The target is a Peptidase C39 family protein from Chloroflexota, and the sequence used here may be a single domain of it. This family consists of cysteine proteases, many of which trim leader peptides from bacterial peptides during export.

Target sequence: MPTWLPVPHLKQLADGYCLPACVQMVLAFWGIKQGQTEIARQLQTIPGAGTPGSRLRLLASSTLNVTYQEAELVDLQAALAAGVPPIVLVHTAELPYWQMSFAHAVVLVGLDAETAVLHDPAWDTAAVRVPLSDFLLAWDEMVNLCALIQKK

The site is a mixed surface. Its loops supply Q12, D15, G16 and Y17, then a long stretch from Q44 through I46, P47, G48, A49, G50, T51 and P52, and finally S101 and F102. Strands contribute L89, A103, H104 and A105, while C18, L19, R55 and M142 sit in helices. The surface therefore offers greasy patches, exposed backbone, one acidic residue (D15) and one basic residue (R55).

The binder is a 72-residue minibinder.

Starting sequence: NKNEILSKEEALKIMKKKFAKYGFLSDIKDEEKKEKIYEEIYEALLEEYAEDGKVTEDSIDKLVKDWSKALR

The predicted pose of the binder on its target:
Amino acid sequence: MPTWLPVPHLKQLADGYCLPACVQMVLAFWGIKQGQTEIARQLQTIPGAGTPGSRLRLLASSTLNVTYQEAELVDLQAALAAGVPPIVLVHTAELPYWQMSFAHAVVLVGLDAETAVLHDPAWDTAAVRVPLSDFLLAWDEMVNLCALIQKK
Amino acid sequence: NKNEILSKEEALKIMKKKFAKYGFLSDIKDEEKKEKIYEEIYEALLEEYAEDGKVTEDSIDKLVKDWSKALR
Repeated sequence: MPTWLPVPHLKQLADGYCLPACVQMVLAFWGIKQGQTEIARQLQTIPGAGTPGSRLRLLASSTLNVTYQEAELVDLQAALAAGVPPIVLVHTAELPYWQMSFAHAVVLVGLDAETAVLHDPAWDTAAVRVPLSDFLLAWDEMVNLCALIQKK
Repeated sequence: NKNEILSKEEALKIMKKKFAKYGFLSDIKDEEKKEKIYEEIYEALLEEYAEDGKVTEDSIDKLVKDWSKALR
């Protein structure tokens, strides 16, 4: 059964802010209101250059659980079924709606046998649908890395 | 790898060459914008990777390992 999570879509403030924007969307899903600039400061984002994915671990606290690790498709399915929207690392070269090629982060909000539904912080349009095969290739280029952020 | 201490100019040259192998910032055509980004990355090199303010090729290798796949 495909699962669709009602994650708010929020656009990145500038080039290099995809990861802060993805965190902002997931925190908002949990009812936590935090500005994207402050999240970028916590992640040590360099404007224009971006953020290494491992910096997500800096967000762990007494109130937040954060995992950042390699996963399998079944783990993404399980996270969505449990009501936890993953942040997934993708290479944009494999995504059909991108014209540019670089390392990027998106929020996975839905998944079924044929389709992945993404909140891409670089685009105004929420819930971009891509073929599952394209998503899996894009994710594999980033070593199937994903993060789960949850309230403690 | 060499432990020779590098000037800022030398470090930027080596850093840009190493990042280019990964296609880092290849999507940015504005050379002035790209240079500004590299200046900020150099500040991170000094602050986070250099030992006692001393920049070496080893420091640059550690920086590039972390930042070559930075998410944008």

Its second helix lies across the loops: K33 forms a salt bridge with target D15, E48 forms one with target R55, and I37, E40 and I41 rest against G48, A49 and I46. W67, on the third helix, covers the loop from I46 to P52. The tail, K69 to R72, runs along the strands.

Every structure and every outcome below is a structure prediction model's opinion of the interface, not something measured at the bench. Each round tests one or more replacements on the best design so far, the incumbent.

## Round 1: D27N + L71K

D27 sits in a loop of the binder and only grazes target M100 and F102. L71, in the tail, is more deeply involved: its side chain lies against L19, L89, A103 and H104, and its backbone pairs with that of T51. The round makes D27 neutral and gives position 71 a long, charged side chain.

The pair is computed to be strongly unfavorable, and the incumbent stays. The model finds no reliable placement for either new residue, so there are no new contacts to read. A likely contributor is K71, since a charged lysine is a poor match for a largely nonpolar patch, but the two replacements are not separated here.

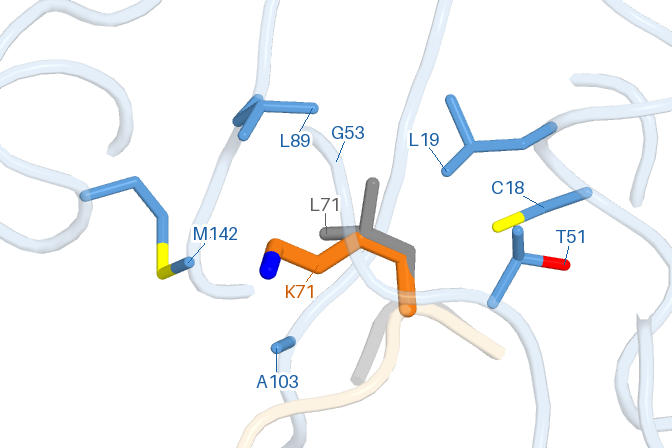
Close-up of L71K, with the old side chain in gray, the new one in orange and target residues, including L19, L89 and A103, in blue. Dashes in these pictures mark polar contacts in a single prediction; a bond that most other predictions lack is treated as absent in the text.

## Round 2: E48A + D66Y

E48, on helix 2, holds target R55 in a salt bridge. D66, on helix 3, has only a slight contact with P52. One replacement removes a charge, while the other introduces a large aromatic ring.

This double replacement is expected to be a weaker binder, and the incumbent is kept. Y66 does find partners, lying against P52 and R55 and hydrogen-bonding with S54 and R55, and A70 gains contact with P52. A48, however, has no lasting contact with the target. The lost salt bridge may outweigh what the tyrosine gains, though the round cannot apportion the effect.

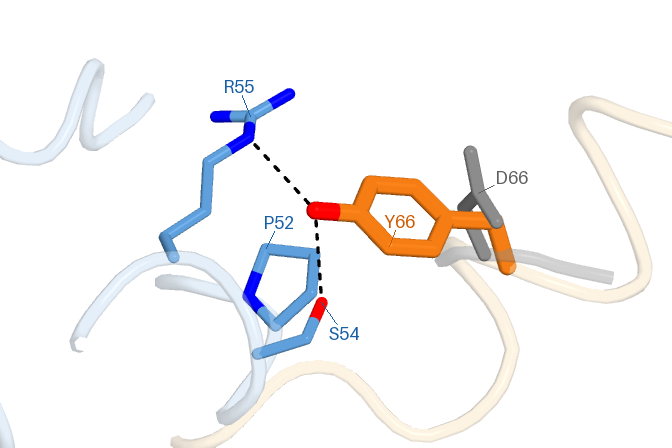
Close-up of D66Y, with target residues P52, S54 and R55.

## Round 3: L25M + R72T

L25, in a binder loop, lightly touches G48 and A49. R72 is the last residue of the chain. Its side chain lies over A49 and F102, while its backbone hydrogen-bonds to Q12 and pairs with the backbone of A103. Threonine is shorter and carries no charge.

Computed binding goes down sharply, so the incumbent is unchanged. T72 keeps the backbone bonds to Q12 and A103 and adds one with G16, which it also touches, but contact with A49 and F102 is gone. M25 has no lasting contact. The loss of arginine's length and charge is a plausible cause, with L25M as a possible accomplice.

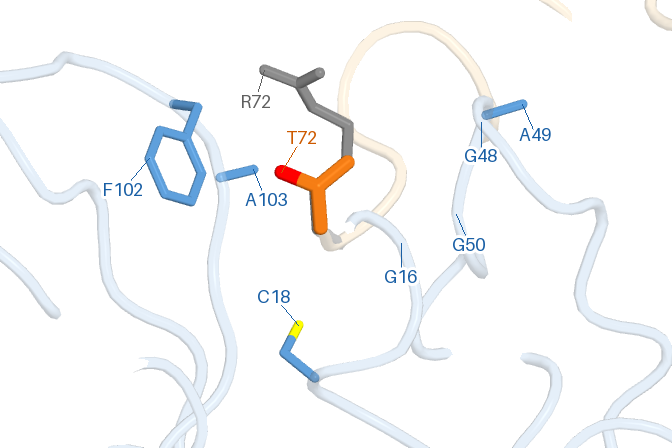
Close-up of R72T, with target residues including G16, A49, F102 and A103.

## Round 4: D27T + W67Q

D27 again has only its faint contact with M100 and F102. W67 is a major contact residue, its broad ring spread over I46, A49, G50, T51 and P52. Glutamine is polar and has no ring.

The model expects a much weaker binder, and the incumbent remains in place. Neither T27 nor Q67 can be placed with confidence. Losing the aromatic surface at 67 is a reasonable suspect, because glutamine cannot cover the same nonpolar loop, but D27T was changed at the same time.

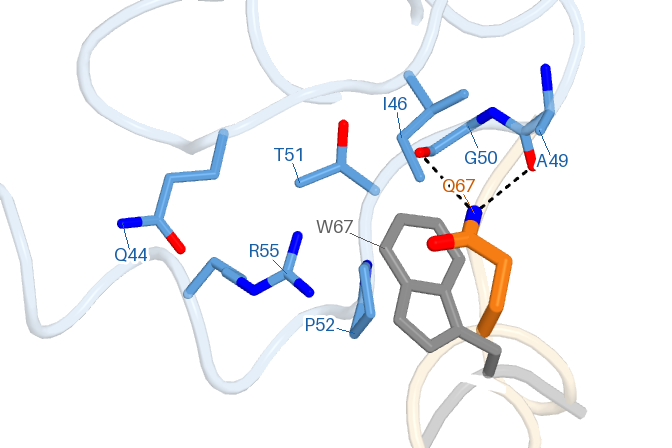
Close-up of W67Q, with target residues including I46, A49, T51 and P52.

## Round 5: A70M + L71S

A70, in the tail, makes slight contact with A49, G50, T51, P52 and A103. Its neighbor L71 fills the patch formed by L19, L89, A103 and H104. The round enlarges the first side chain and shrinks the second, making it polar.

Together these are computed to be unfavorable, and the incumbent carries on. M70 makes fuller contact with A49, G50, T51 and P52. S71 keeps its backbone pairing with T51 but touches only H104 with its side chain. Serine is small and polar, so the nonpolar patch probably goes underfilled; whether M70 helps or hurts is left open.

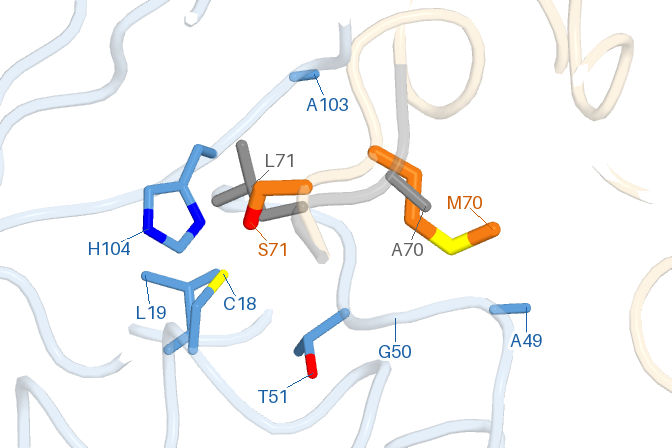
Close-up of L71S and A70M, with target residues including A49, T51, A103 and H104.

## Round 6: A70H + L71M

The same two tail positions change again. The small A70 becomes a larger, polar ring, and L71 becomes methionine, which is still nonpolar but longer and more flexible.

Computed binding falls steeply, and the incumbent holds. No trustworthy position emerges for H70 or M71, so the contacts offer no explanation. The bulk of histidine at 70 may be a problem, but nothing here separates it from the change at 71.

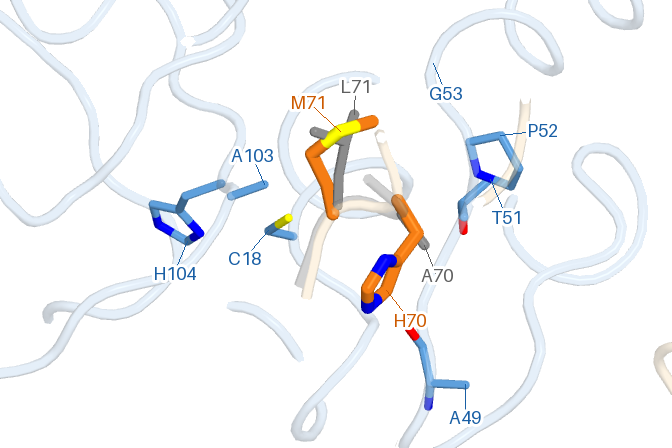
Close-up of L71M and A70H, with target residues including A49, P52, A103 and H104.

## Round 7: I41R

I41, on helix 2, rests its nonpolar side chain on target A49. The single replacement puts a long, positively charged one there.

It is expected to be a much weaker binder, and the incumbent is retained. R41 now lies against I46 and comes close to R55 of the target, which carries the same charge. F24 and L25 pick up contact with A49, and A70 with G50, without rescuing the prediction. Repulsion between the two arginines is a likely reason.

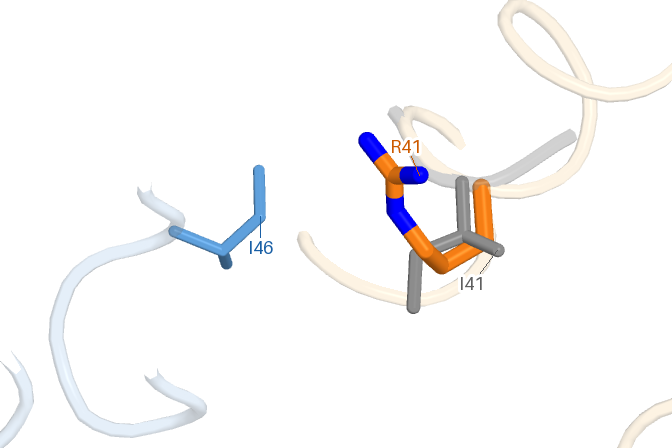
Close-up of I41R, with the old binder laid onto the new pose and target residue I46.

## Round 8: A70V

Position 70 is now tested alone. Alanine, with its light touch on the loop from A49 to P52 and on A103, becomes the bulkier, still nonpolar valine.

This replacement is computed to be strongly unfavorable, leaving the incumbent as it was. V70 actually makes firmer contact with G50, T51 and P52, while R72 loses its contact with A49. The new contacts do not account for so large a drop. One possible reading is that extra bulk at 70 disturbs the tail around it.

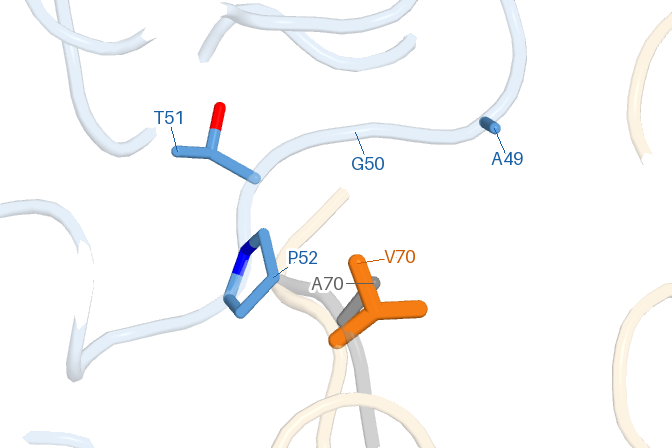
Close-up of A70V, with target residues A49, G50, T51 and P52.

## Round 9: L71V

Position 71 is also tested alone. L71 touches L19, L89, A103 and H104, and its backbone pairs with that of T51. Valine stays nonpolar but is slightly smaller.

Computed binding goes up, and L71V joins the incumbent. V71 keeps every one of those contacts and adds C18 and A105. Nearby, K69 reaches V143 and A70 settles against P52. The likely reason is size: a compact nonpolar side chain seems to suit this patch better than leucine does.

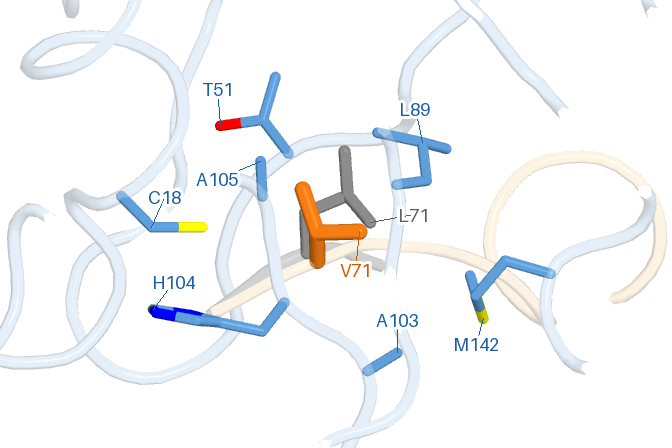
Close-up of L71V, with target residues including C18, L89, A103 and A105.

## Round 10: D27P

D27, in its loop, now rests against target F102. Proline removes the negative charge and also stiffens the backbone.

The result is expected to be a much weaker binder, and the incumbent with V71 stands. P27 has no lasting contact with the target. The damage spreads to helix 2, where K33 loses its salt bridge with D15, and I37 and I41 both lose A49. Proline's rigidity may shift the loop and the helix that follows it.

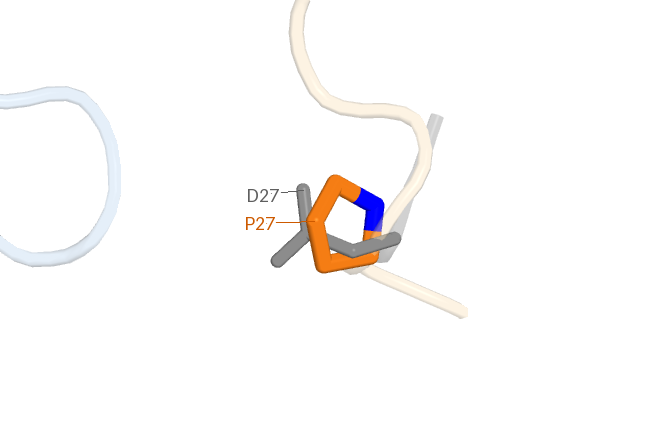
Close-up of D27P, with the old binder laid onto the new pose and no target residue close enough to be drawn.

## Round 11: V71N + R72Q

V71 occupies its nonpolar patch. R72 touches A49 and F102, its side chain hydrogen-bonds to the backbone of G48, and its own backbone bonds to Q12 and A103. Both become uncharged, polar amides.

The pair is computed to be strongly unfavorable, and the incumbent does not change. Neither N71 nor Q72 has a dependable position in the model. Polar asparagine is a poor substitute in a nonpolar patch, and glutamine lacks arginine's charge; either or both could be responsible.

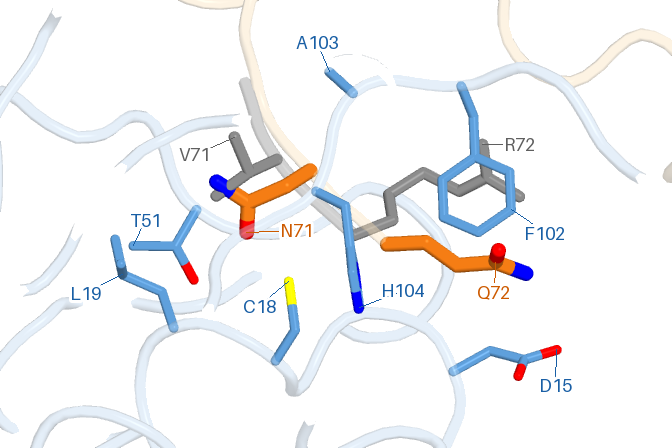
Close-up of V71N and R72Q, with target residues including L19, T51, F102 and A103.

## Round 12: L63M + A70S

L63, on helix 3, has no lasting contact with the target. A70 rests against T51 and P52. Methionine is a modest change in shape, and serine adds a hydroxyl group while staying small.

Together they are expected to make a stronger binder, and both enter the incumbent. M63 just reaches I46, and S70 keeps P52. Elsewhere, F24 gains A49, A44 gains I46, and the backbone of K69 pairs with that of G53, while E40 loses I46 and R72 loses its backbone bond to Q12. Serine's small size fits the tight spot at 70, but the credit cannot be divided.

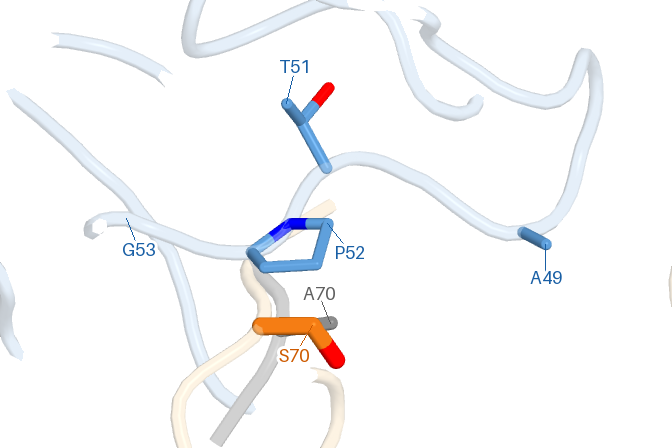
Close-up of A70S, with target residues A49, T51, P52 and G53.

## Round 13: R72Q

The terminal arginine is now changed on its own. In the incumbent it covers A49 and F102, and its backbone pairs with that of A103. Glutamine is polar and fairly long, but neutral.

Computed binding drops by a large margin, so R72 stays. Q72 in fact gains backbone bonds, to Q12, G16 and C18, and keeps A103 and F102. It loses A49, and farther away the K33 salt bridge with D15 disappears, as do D27's contact with F102 and I37's with A49. More hydrogen bonds do not mean a better prediction here; the missing positive charge is a plausible factor.

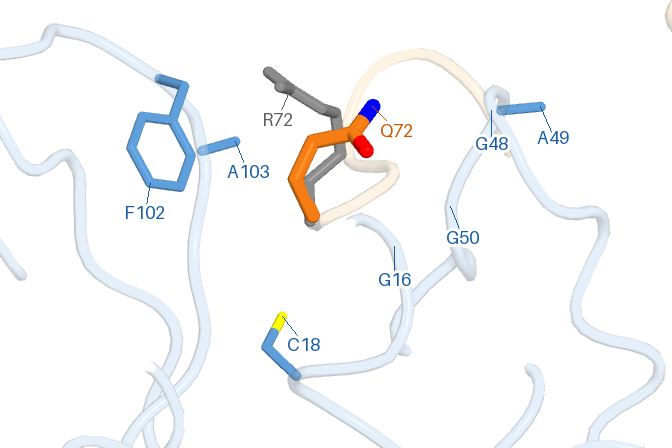
Close-up of R72Q, with target residues including G16, C18, A49 and F102.

## Round 14: W67Y

W67 still spreads over I46, A49, G50, T51 and P52. Tyrosine keeps an aromatic ring, though a smaller one, and adds a hydroxyl group.

The replacement is computed to be neutral, about level with the incumbent, which therefore keeps W67. Y67 gives up A49, G50 and T51 but holds I46 and P52, lies against R55 and hydrogen-bonds with it, and its side chain also bonds to the backbone of Q44. The new polar contacts probably offset the lost ring surface.

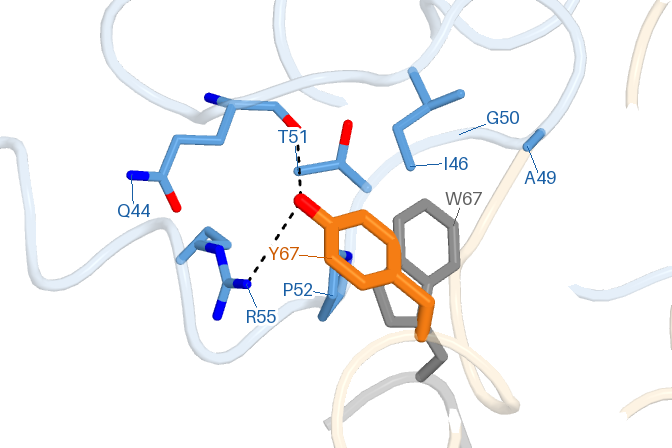
Close-up of W67Y, with target residues including Q44, I46, P52 and R55.

## Round 15: W67F + V71P

W67 has the same broad contacts as before, and V71 sits among C18, L19, L89, A103, H104 and A105. Phenylalanine is aromatic but lacks a hydroxyl, and proline is compact but rigid.

The combination is expected to be a weaker binder, and the incumbent is not replaced. F67 touches I46, P52 and R55 but makes no hydrogen bond. P71 keeps the pairing with T51 but loses C18 and A103. Both the missing polar contacts at 67 and the poorer fit at 71 may matter, and the round does not rank them.

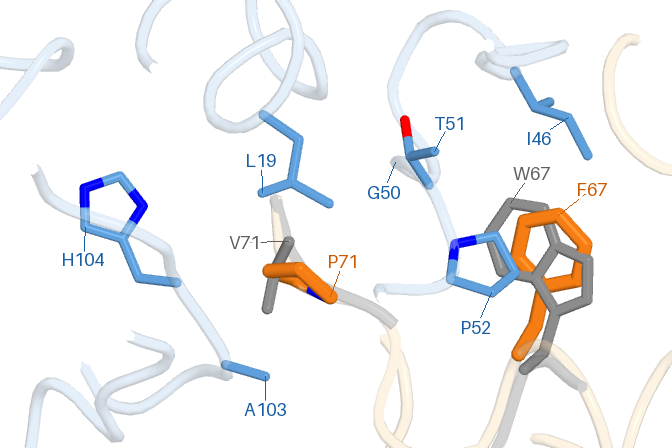
Close-up of V71P and W67F, with target residues including L19, I46, P52 and A103.

## Round 16: E40Y + W67Y

E40, on helix 2, makes only slight contact with I46 and P47. W67 covers the loop from I46 to P52. Both become tyrosine, which replaces a charge at 40 and a larger ring at 67.

Computed binding goes up, and both replacements enter the incumbent. Y40 lies firmly against P47. Y67 again hydrogen-bonds with R55 and the backbone of Q44, while E48 gains Q44 and S70 gains G50 and T51. Since W67Y alone was neutral, the gain points to E40Y or to the two acting together. An aromatic ring beside a proline is a favorable nonpolar match.

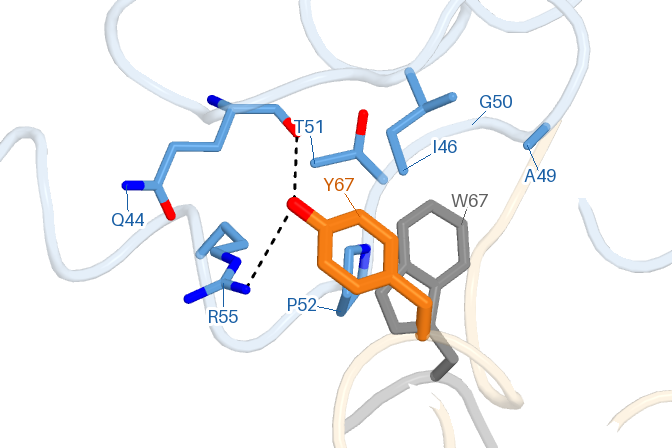
Close-up of W67Y, with target residues including Q44, I46, P52 and R55.

## The best design

The incumbent after round 16 is the best design overall. It carries E40Y, L63M, W67Y, A70S and L71V, and it is predicted to be a far stronger binder than the start.

Best design sequence: NKNEILSKEEALKIMKKKFAKYGFLSDIKDEEKKEKIYEYIYEALLEEYAEDGKVTEDSIDKMVKDYSKSVR

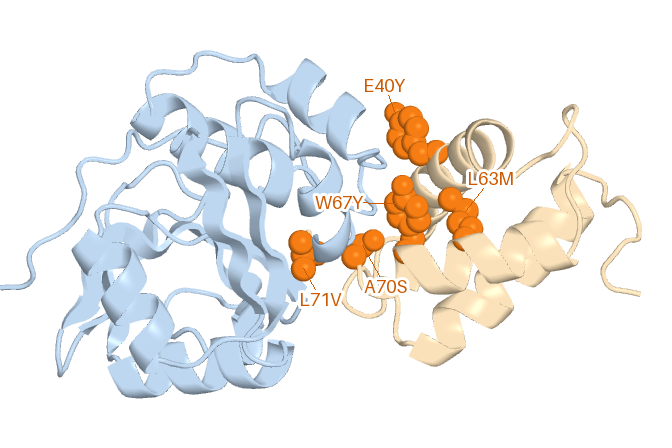
The whole final complex, with the target in pale blue, the binder in pale orange and the side chains that differ from the start as orange spheres.

## What this target wants from a binder

The predictions favor a compact nonpolar side chain at 71, set among C18, L19, L89, A103 and H104. Valine alone improved on leucine, while lysine, serine, methionine, asparagine and proline all appeared in losing rounds, though always with a partner. Position 70 seems to need something small. Valine alone was costly, and serine came in with a gain shared with L63M.

Position 72 favors arginine, which reaches A49, F102 and the backbone of G48. Glutamine alone lost heavily, despite its extra hydrogen bonds. Position 67 favors an aromatic residue, and tyrosine matches tryptophan by bonding with R55 and Q44. Glutamine and phenylalanine did worse there, but only in combination with other changes. Tyrosine at 40, against P47, looks helpful, although it was never tested alone.

On helix 2, position 41 should stay nonpolar, because a positive charge there sits too near R55. That same arginine rewards acidic partners: E48 and D66 both form salt bridges with it in the best design, just as K33 does with D15. Proline at 27 is best avoided, and the other changes tried there give no reason to move away from aspartate.

The broader lesson is that adding contacts is not enough. A70V and R72Q both gained some and were still predicted to bind much less well.